# Side-chain replacements in a minibinder against an NADH dehydrogenase subunit

The target is the respiratory-chain NADH dehydrogenase 24 Kd subunit protein from the Terrabacteria group.

Target sequence, possibly a single domain: MVTITVCIGSGCHVRGARKIIEKIKQYIVDYDLDCNITLKGCFCQNLCNEGVIVKFNDLLVSGVTTENIISYVKKYVVNR

Starting binder sequence: SPHYTKKEKRIAKKAEKILKKVLKKNGFELKNVEVEIDGDDVTIDIEFTRKGQNLGLEFEAKGISTEESIINFIRSLIKSGKMAERLDLFKPN

All structures and binding effects described here are computed predictions, not measurements.

1. L55K puts lysine on the binder's third strand, where Leu55 only grazes target Thr38 and Leu39. Set against the running best, here the starting design, the variant is predicted to be inferior in binding. It has no reliably modelled position on the target. Leucine's faint contacts do not explain the loss, though a charge may be unwelcome at this site.

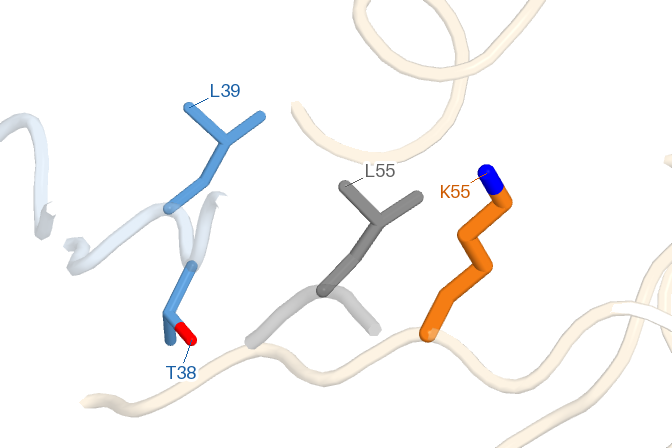
L55K beside target Thr38 and Leu39, with the old side chain gray, the new one orange and target residues blue. In every panel, a dashed line is a polar contact in that particular model; the text goes by what most predictions agree on, which may be fewer bonds.

2. L57K and N93W come together. Binder Leu57, on the third strand, rests against target Gly41, while the terminal loop residue Asn93 hydrogen-bonds to target Arg18 and Glu22. After these replacements, the binder is expected to bind more loosely. No dependable bound structure emerges, and either the added charge or the bulky tryptophan could be responsible.

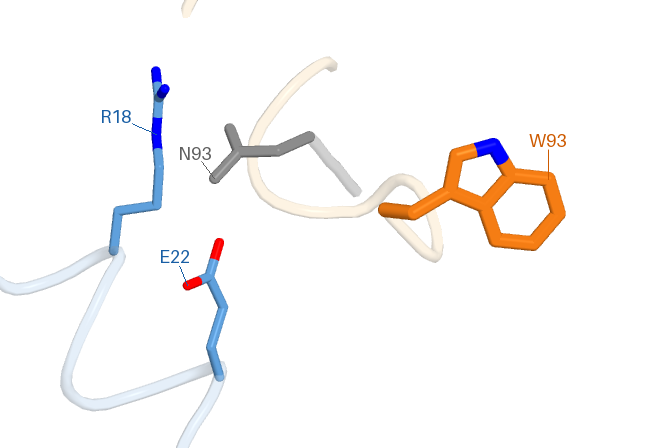
N93W with target Arg18 and Glu22.

3. E58G is paired with N93V. Binder Glu58, on the third strand, forms a backbone hydrogen bond with target Gly41 and lies against Cys42; binder Asn93 bonds to target Arg18 and Glu22. The binder with both replacements is a weaker predicted hit than the running best. Its placement is uncertain. Flexible glycine may loosen the strand, but valine also gives up asparagine's polar group.

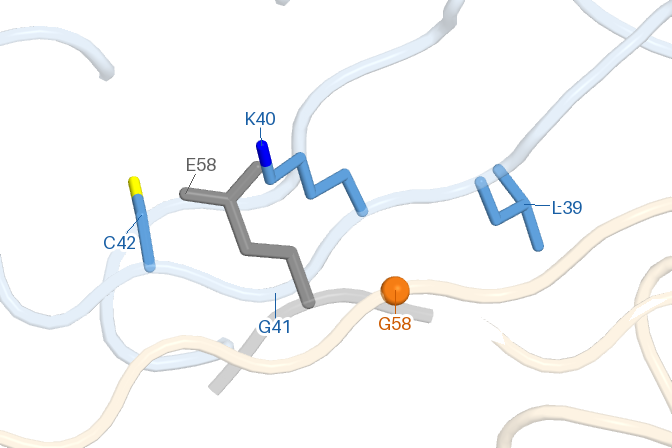
E58G alongside target Leu39, Lys40, Gly41 and Cys42.

4. G56V adds a side chain to binder Gly56, whose backbone pairs with Leu39 and Gly41 of a target strand. In the prediction, the variant engages the target less strongly than the running best does. It cannot be placed with confidence. Valine usually suits strands, so the likely difficulty is a lack of room for its branched side chain.

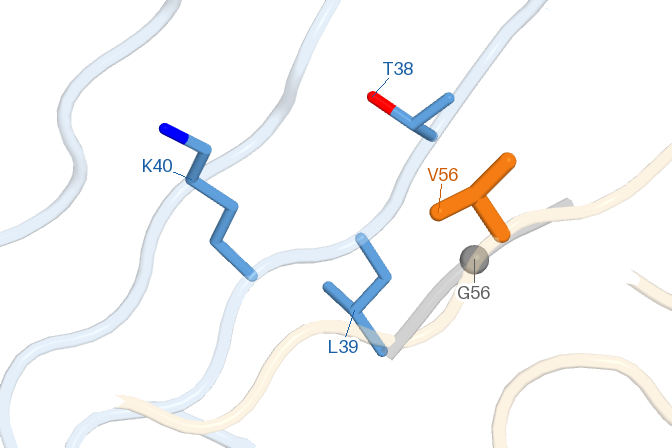
G56V near target Thr38, Leu39 and Lys40.

5. D45K accompanies N93Y. Asp45, on the binder's second strand, forms a salt bridge with target Lys40, and binder Asn93 has its hydrogen bonds to target Arg18 and Glu22. The variant brings no clear gain or loss in predicted binding, and the starting design remains the running best. Binder Lys45 makes no steady contact, while Tyr93 lies against target Arg18, Lys19 and Glu22. Either the old polar contacts matter little, or the new packing offsets their loss.

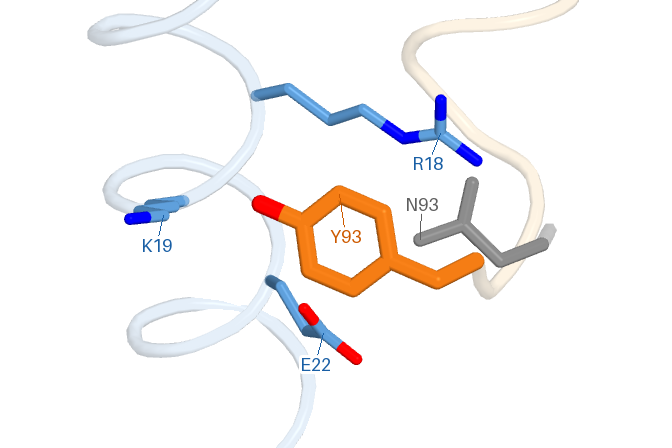
N93Y with target Arg18, Lys19 and Glu22.

6. E60P changes binder Glu60, a third-strand residue that only brushes the target loop at Phe43 and Cys44. Set against the running best, the variant is computed to be far superior in binding, and E60P is carried forward. Pro60 nestles against target Cys42, Phe43 and Cys44. Elsewhere, binder Glu47 gains a salt bridge to target Lys40, and binder Asn54 a hydrogen bond to the backbone of target Asp34. Proline's compact ring probably suits this nonpolar patch better than a carboxylate, and may also steady the backbone.

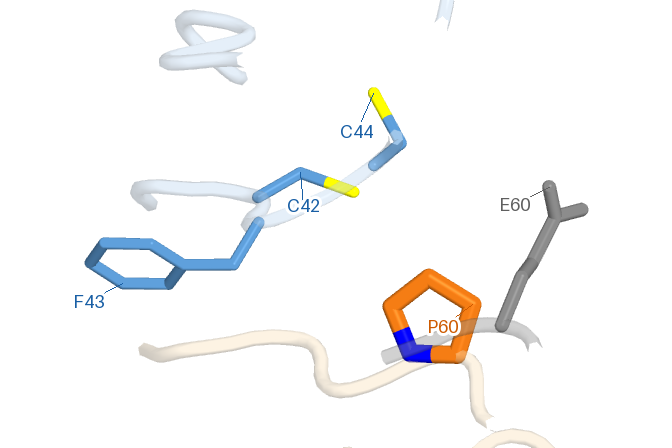
E60P with target Cys42, Phe43 and Cys44.

7. D88L and L89K alter the binder's third helix. Asp88 now has no steady target contact, whereas Leu89 sits among target Ile8, Arg18, Ile21 and Phe43. After these replacements, the binder is predicted to bind far more loosely. No trustworthy complex is obtained. Lysine would bring a positive charge into a largely hydrophobic site beside an arginine, a plausible cause, although D88L may contribute.

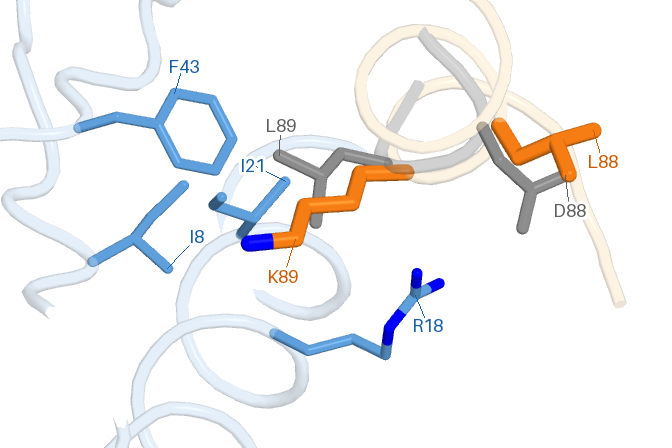
L89K and D88L, overlaid on the earlier design's pose, with target Ile8, Arg18, Ile21 and Phe43.

8. L55Q and L89A replace two binder leucines, the first lightly touching target Thr38 and Leu39, the second contacting target Ile8, Arg18, Ile21 and Phe43. The binder with this pair is a far weaker predicted hit than the running best. Its bound arrangement is unresolved. Alanine is probably too small to fill the space Leu89 occupies, but its effect cannot be separated from that of the glutamine.

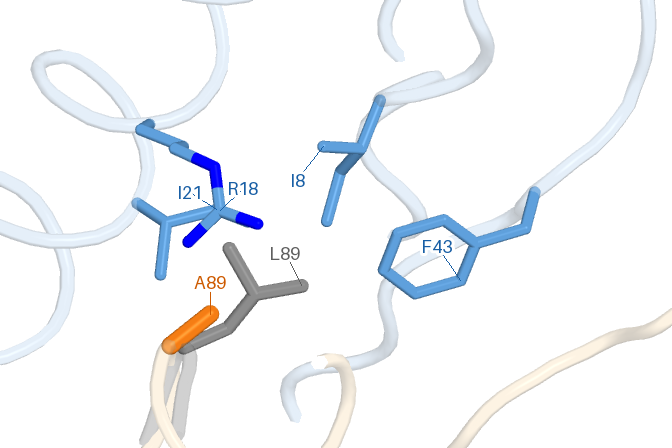
L89A among target Ile8, Arg18, Ile21 and Phe43.

9. L55E is combined with N93V. Binder Leu55 skims target Thr38 and Leu39, and binder Asn93 now only just reaches target Glu22. As modelled, the variant engages the target less strongly than the running best does. Glu55 forms a salt bridge with target Lys25, and Val93 stays marginal. However, binder Asn54 loses its bond to target Asp34, and binder Leu89 loses contact with target Ile8. A new salt bridge apparently need not repay disturbances elsewhere.

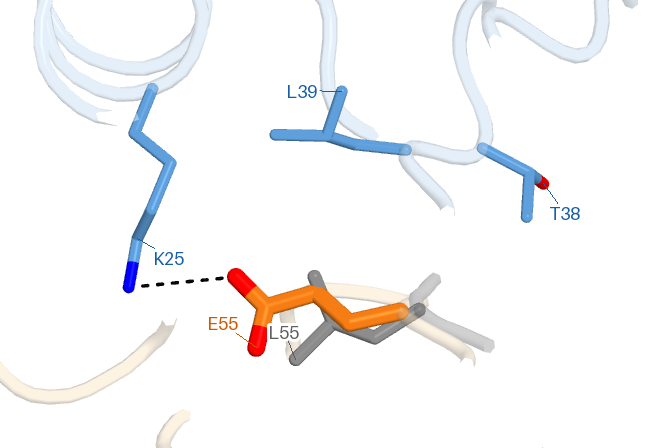
L55E with target Lys25, Thr38 and Leu39.

10. G56D and P60L both fall on the binder's third strand. Gly56 pairs with the backbone of target Leu39 and Gly41, and Pro60 rests on target Cys42, Phe43 and Cys44. The variant is one to drop, as it is predicted to bind far worse. Its contacts cannot be assigned reliably. Aspartate may crowd the paired strands, and leucine, though nonpolar, lacks proline's rigid ring.

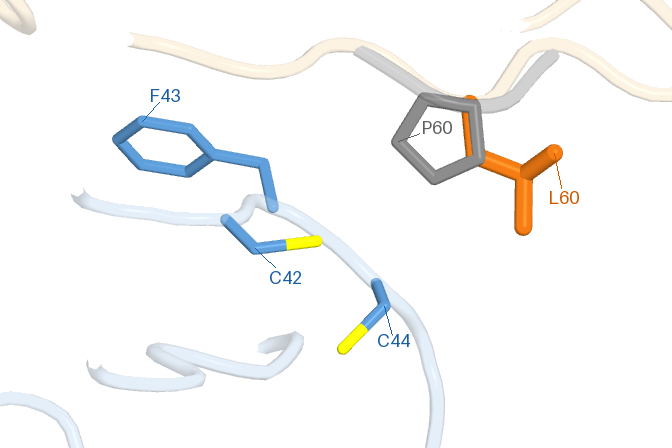
P60L, superimposed on the earlier design's pose, with target Cys42, Phe43 and Cys44.

11. G56M comes with N93H. Binder Gly56 makes its backbone bonds to target Leu39 and Gly41, while binder Asn93 grazes target Glu22. Set against the running best, the variant shows far inferior predicted binding. It finds no convincing position on the target. Branched, acidic and flexible nonpolar side chains at position 56 have all accompanied losses, which suggests a need for glycine, although only valine is tested alone.

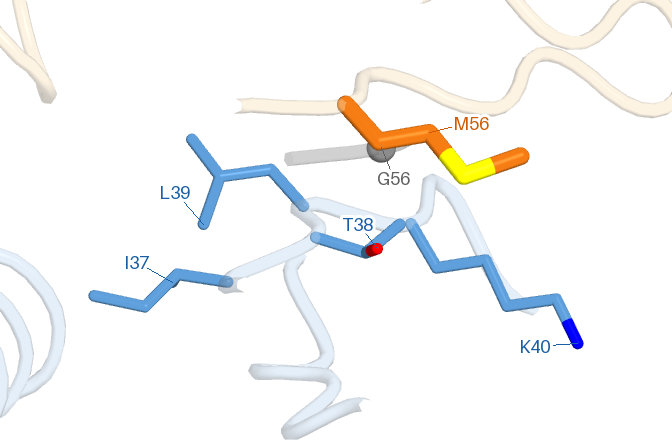
G56M near target Ile37, Thr38, Leu39 and Lys40.

12. V22Y and P60E change separate regions. Val22, in the binder's first helix, has no steady target contact, while Pro60 lies against target Cys42, Phe43 and Cys44. After these replacements, the binder is expected to bind far more loosely. Tyr22 makes no steady contact either, Glu60 merely brushes target Phe43, and binder Asn54 loses its bond to target Asp34. This mirrors trial 6 and points to the loss of proline, though tyrosine could also disturb the fold.

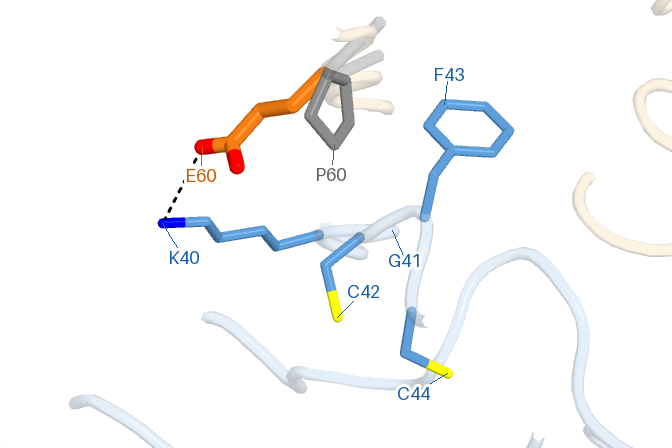
P60E alongside target Lys40, Gly41, Cys42, Phe43 and Cys44.

13. E58I and F59L alter neighbors on the binder's third strand. Glu58 now pairs with the backbone of target Gly41 and Phe43 and touches Cys42, while binder Phe59 leans on target Phe43. The binder with both replacements is a stronger predicted hit and becomes the running best. Ile58 keeps glutamate's contacts and adds packing against target Lys40, and Leu59 still meets target Phe43. Isoleucine favors strands and may cover the hydrocarbon part of the lysine, but neither replacement can be credited alone.

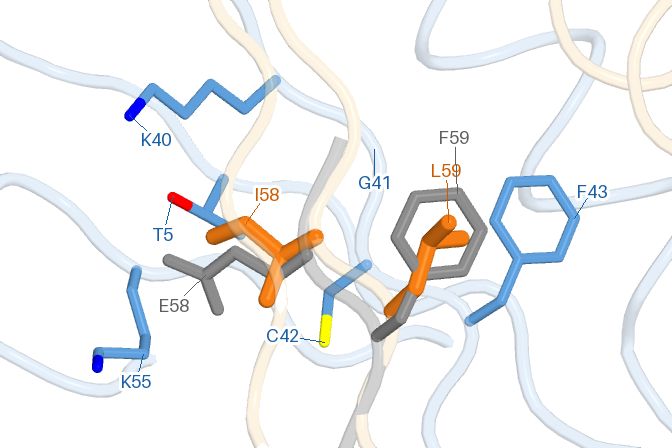
E58I and F59L with target Thr5, Lys40, Gly41, Cys42, Phe43 and Lys55.

14. Q53L and L59I lie on the same binder strand. Gln53 makes only glancing contact with target Lys25, Val29 and Asp34, and Leu59 touches target Phe43. The variant is modelled to engage the target more strongly than the running best does, and both replacements are carried forward. Leu53 settles against Lys25, Ile28 and Val29 of the target helix, and binder Leu55 now packs against target Leu39. Ile59 has no steady target contact. Added hydrophobic contact with the helix is a likely reason, though isoleucine might help by stabilizing the strand.

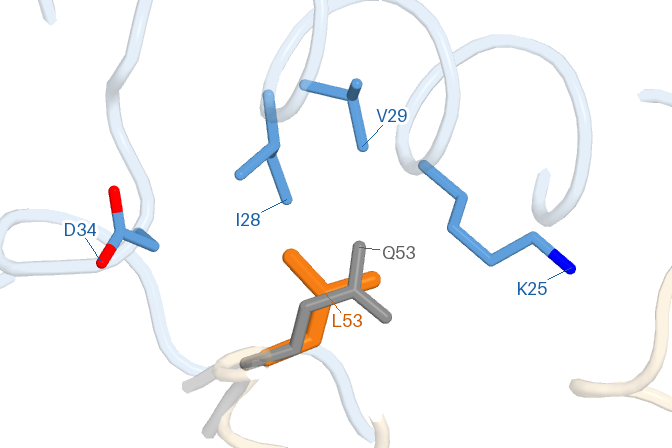
Q53L with target Lys25, Ile28, Val29 and Asp34.

15. L89V and F90V change the binder's third helix. Leu89 contacts target Ile8, Arg18, Ile21 and Phe43; Phe90 lies against target Ile21, Leu39 and Lys40, and its backbone bonds to target Lys25. The variant is dropped, with far worse predicted binding. Val89 retains only target Ile8, and Val90 scarcely reaches target Lys25 and Gly41. The valines seem too short to cover this surface, and valine is also less suited to helices.

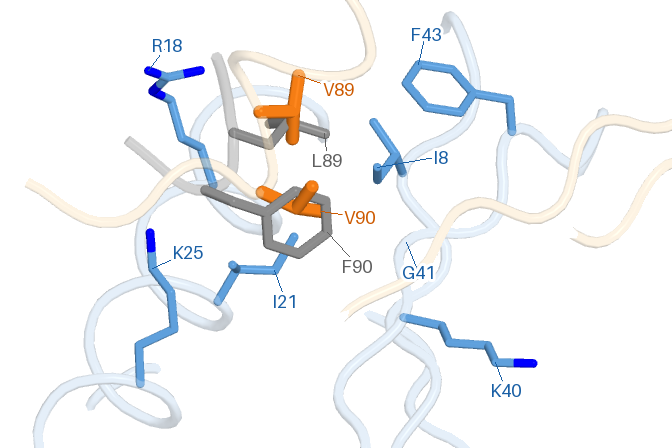
L89V and F90V with target Ile8, Arg18, Ile21, Lys25, Lys40, Gly41 and Phe43.

16. L57D and R86W replace Leu57 on the binder's third strand and Arg86 on its third helix, both of which rest against target Phe43. Set against the running best, the variant is computed to be far inferior in binding. No reliable bound arrangement is found. Burying aspartate against a phenyl ring would be costly, and tryptophan may not fit, so either could account for the loss.

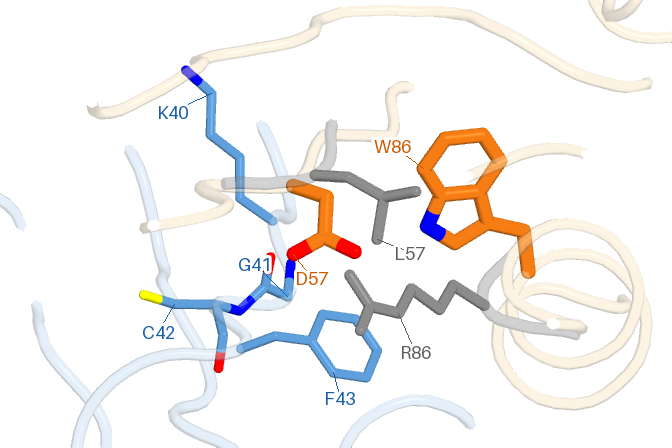
L57D and R86W, overlaid on the earlier design's pose, with target Lys40, Gly41, Cys42 and Phe43.

The best design overall is that of trial 14. It carries Q53L, E58I, F59I and E60P relative to the start, is predicted to bind far better, and has a confidently modelled interface.

Final binder sequence: SPHYTKKEKRIAKKAEKILKKVLKKNGFELKNVEVEIDGDDVTIDIEFTRKGLNLGLIIPAKGISTEESIINFIRSLIKSGKMAERLDLFKPN

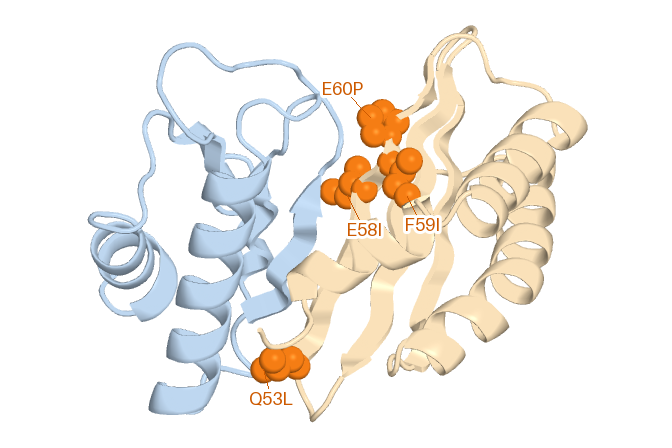
The whole final complex, with the target pale blue, the binder pale orange and the side chains that differ from the start as orange spheres.

The predictions favor a binder that pairs its third strand with the target backbone at Leu39, Gly41 and Phe43, through binder positions 54, 56 and 58, and surrounds that pairing with nonpolar contacts. The best-supported choices are glycine at 56 and proline at 60. Leucine at 53 against the target helix and isoleucine at 58 against target Lys40 and Cys42 also appear favorable, though each arrives with a replacement at 59.

On the binder's third helix, the predictions favor large hydrophobic side chains, Leu89 and Phe90, to cover target Ile8, Ile21, Leu39 and Phe43. Binder Asp45 and Glu47 complement target Lys40, although neither Asp45 nor the terminal Asn93 appears essential. The changes to avoid, several of them seen only in pairs, are adding a side chain at 56, removing the proline at 60, shrinking 89 and 90, and placing charges at 55, 57 or 89.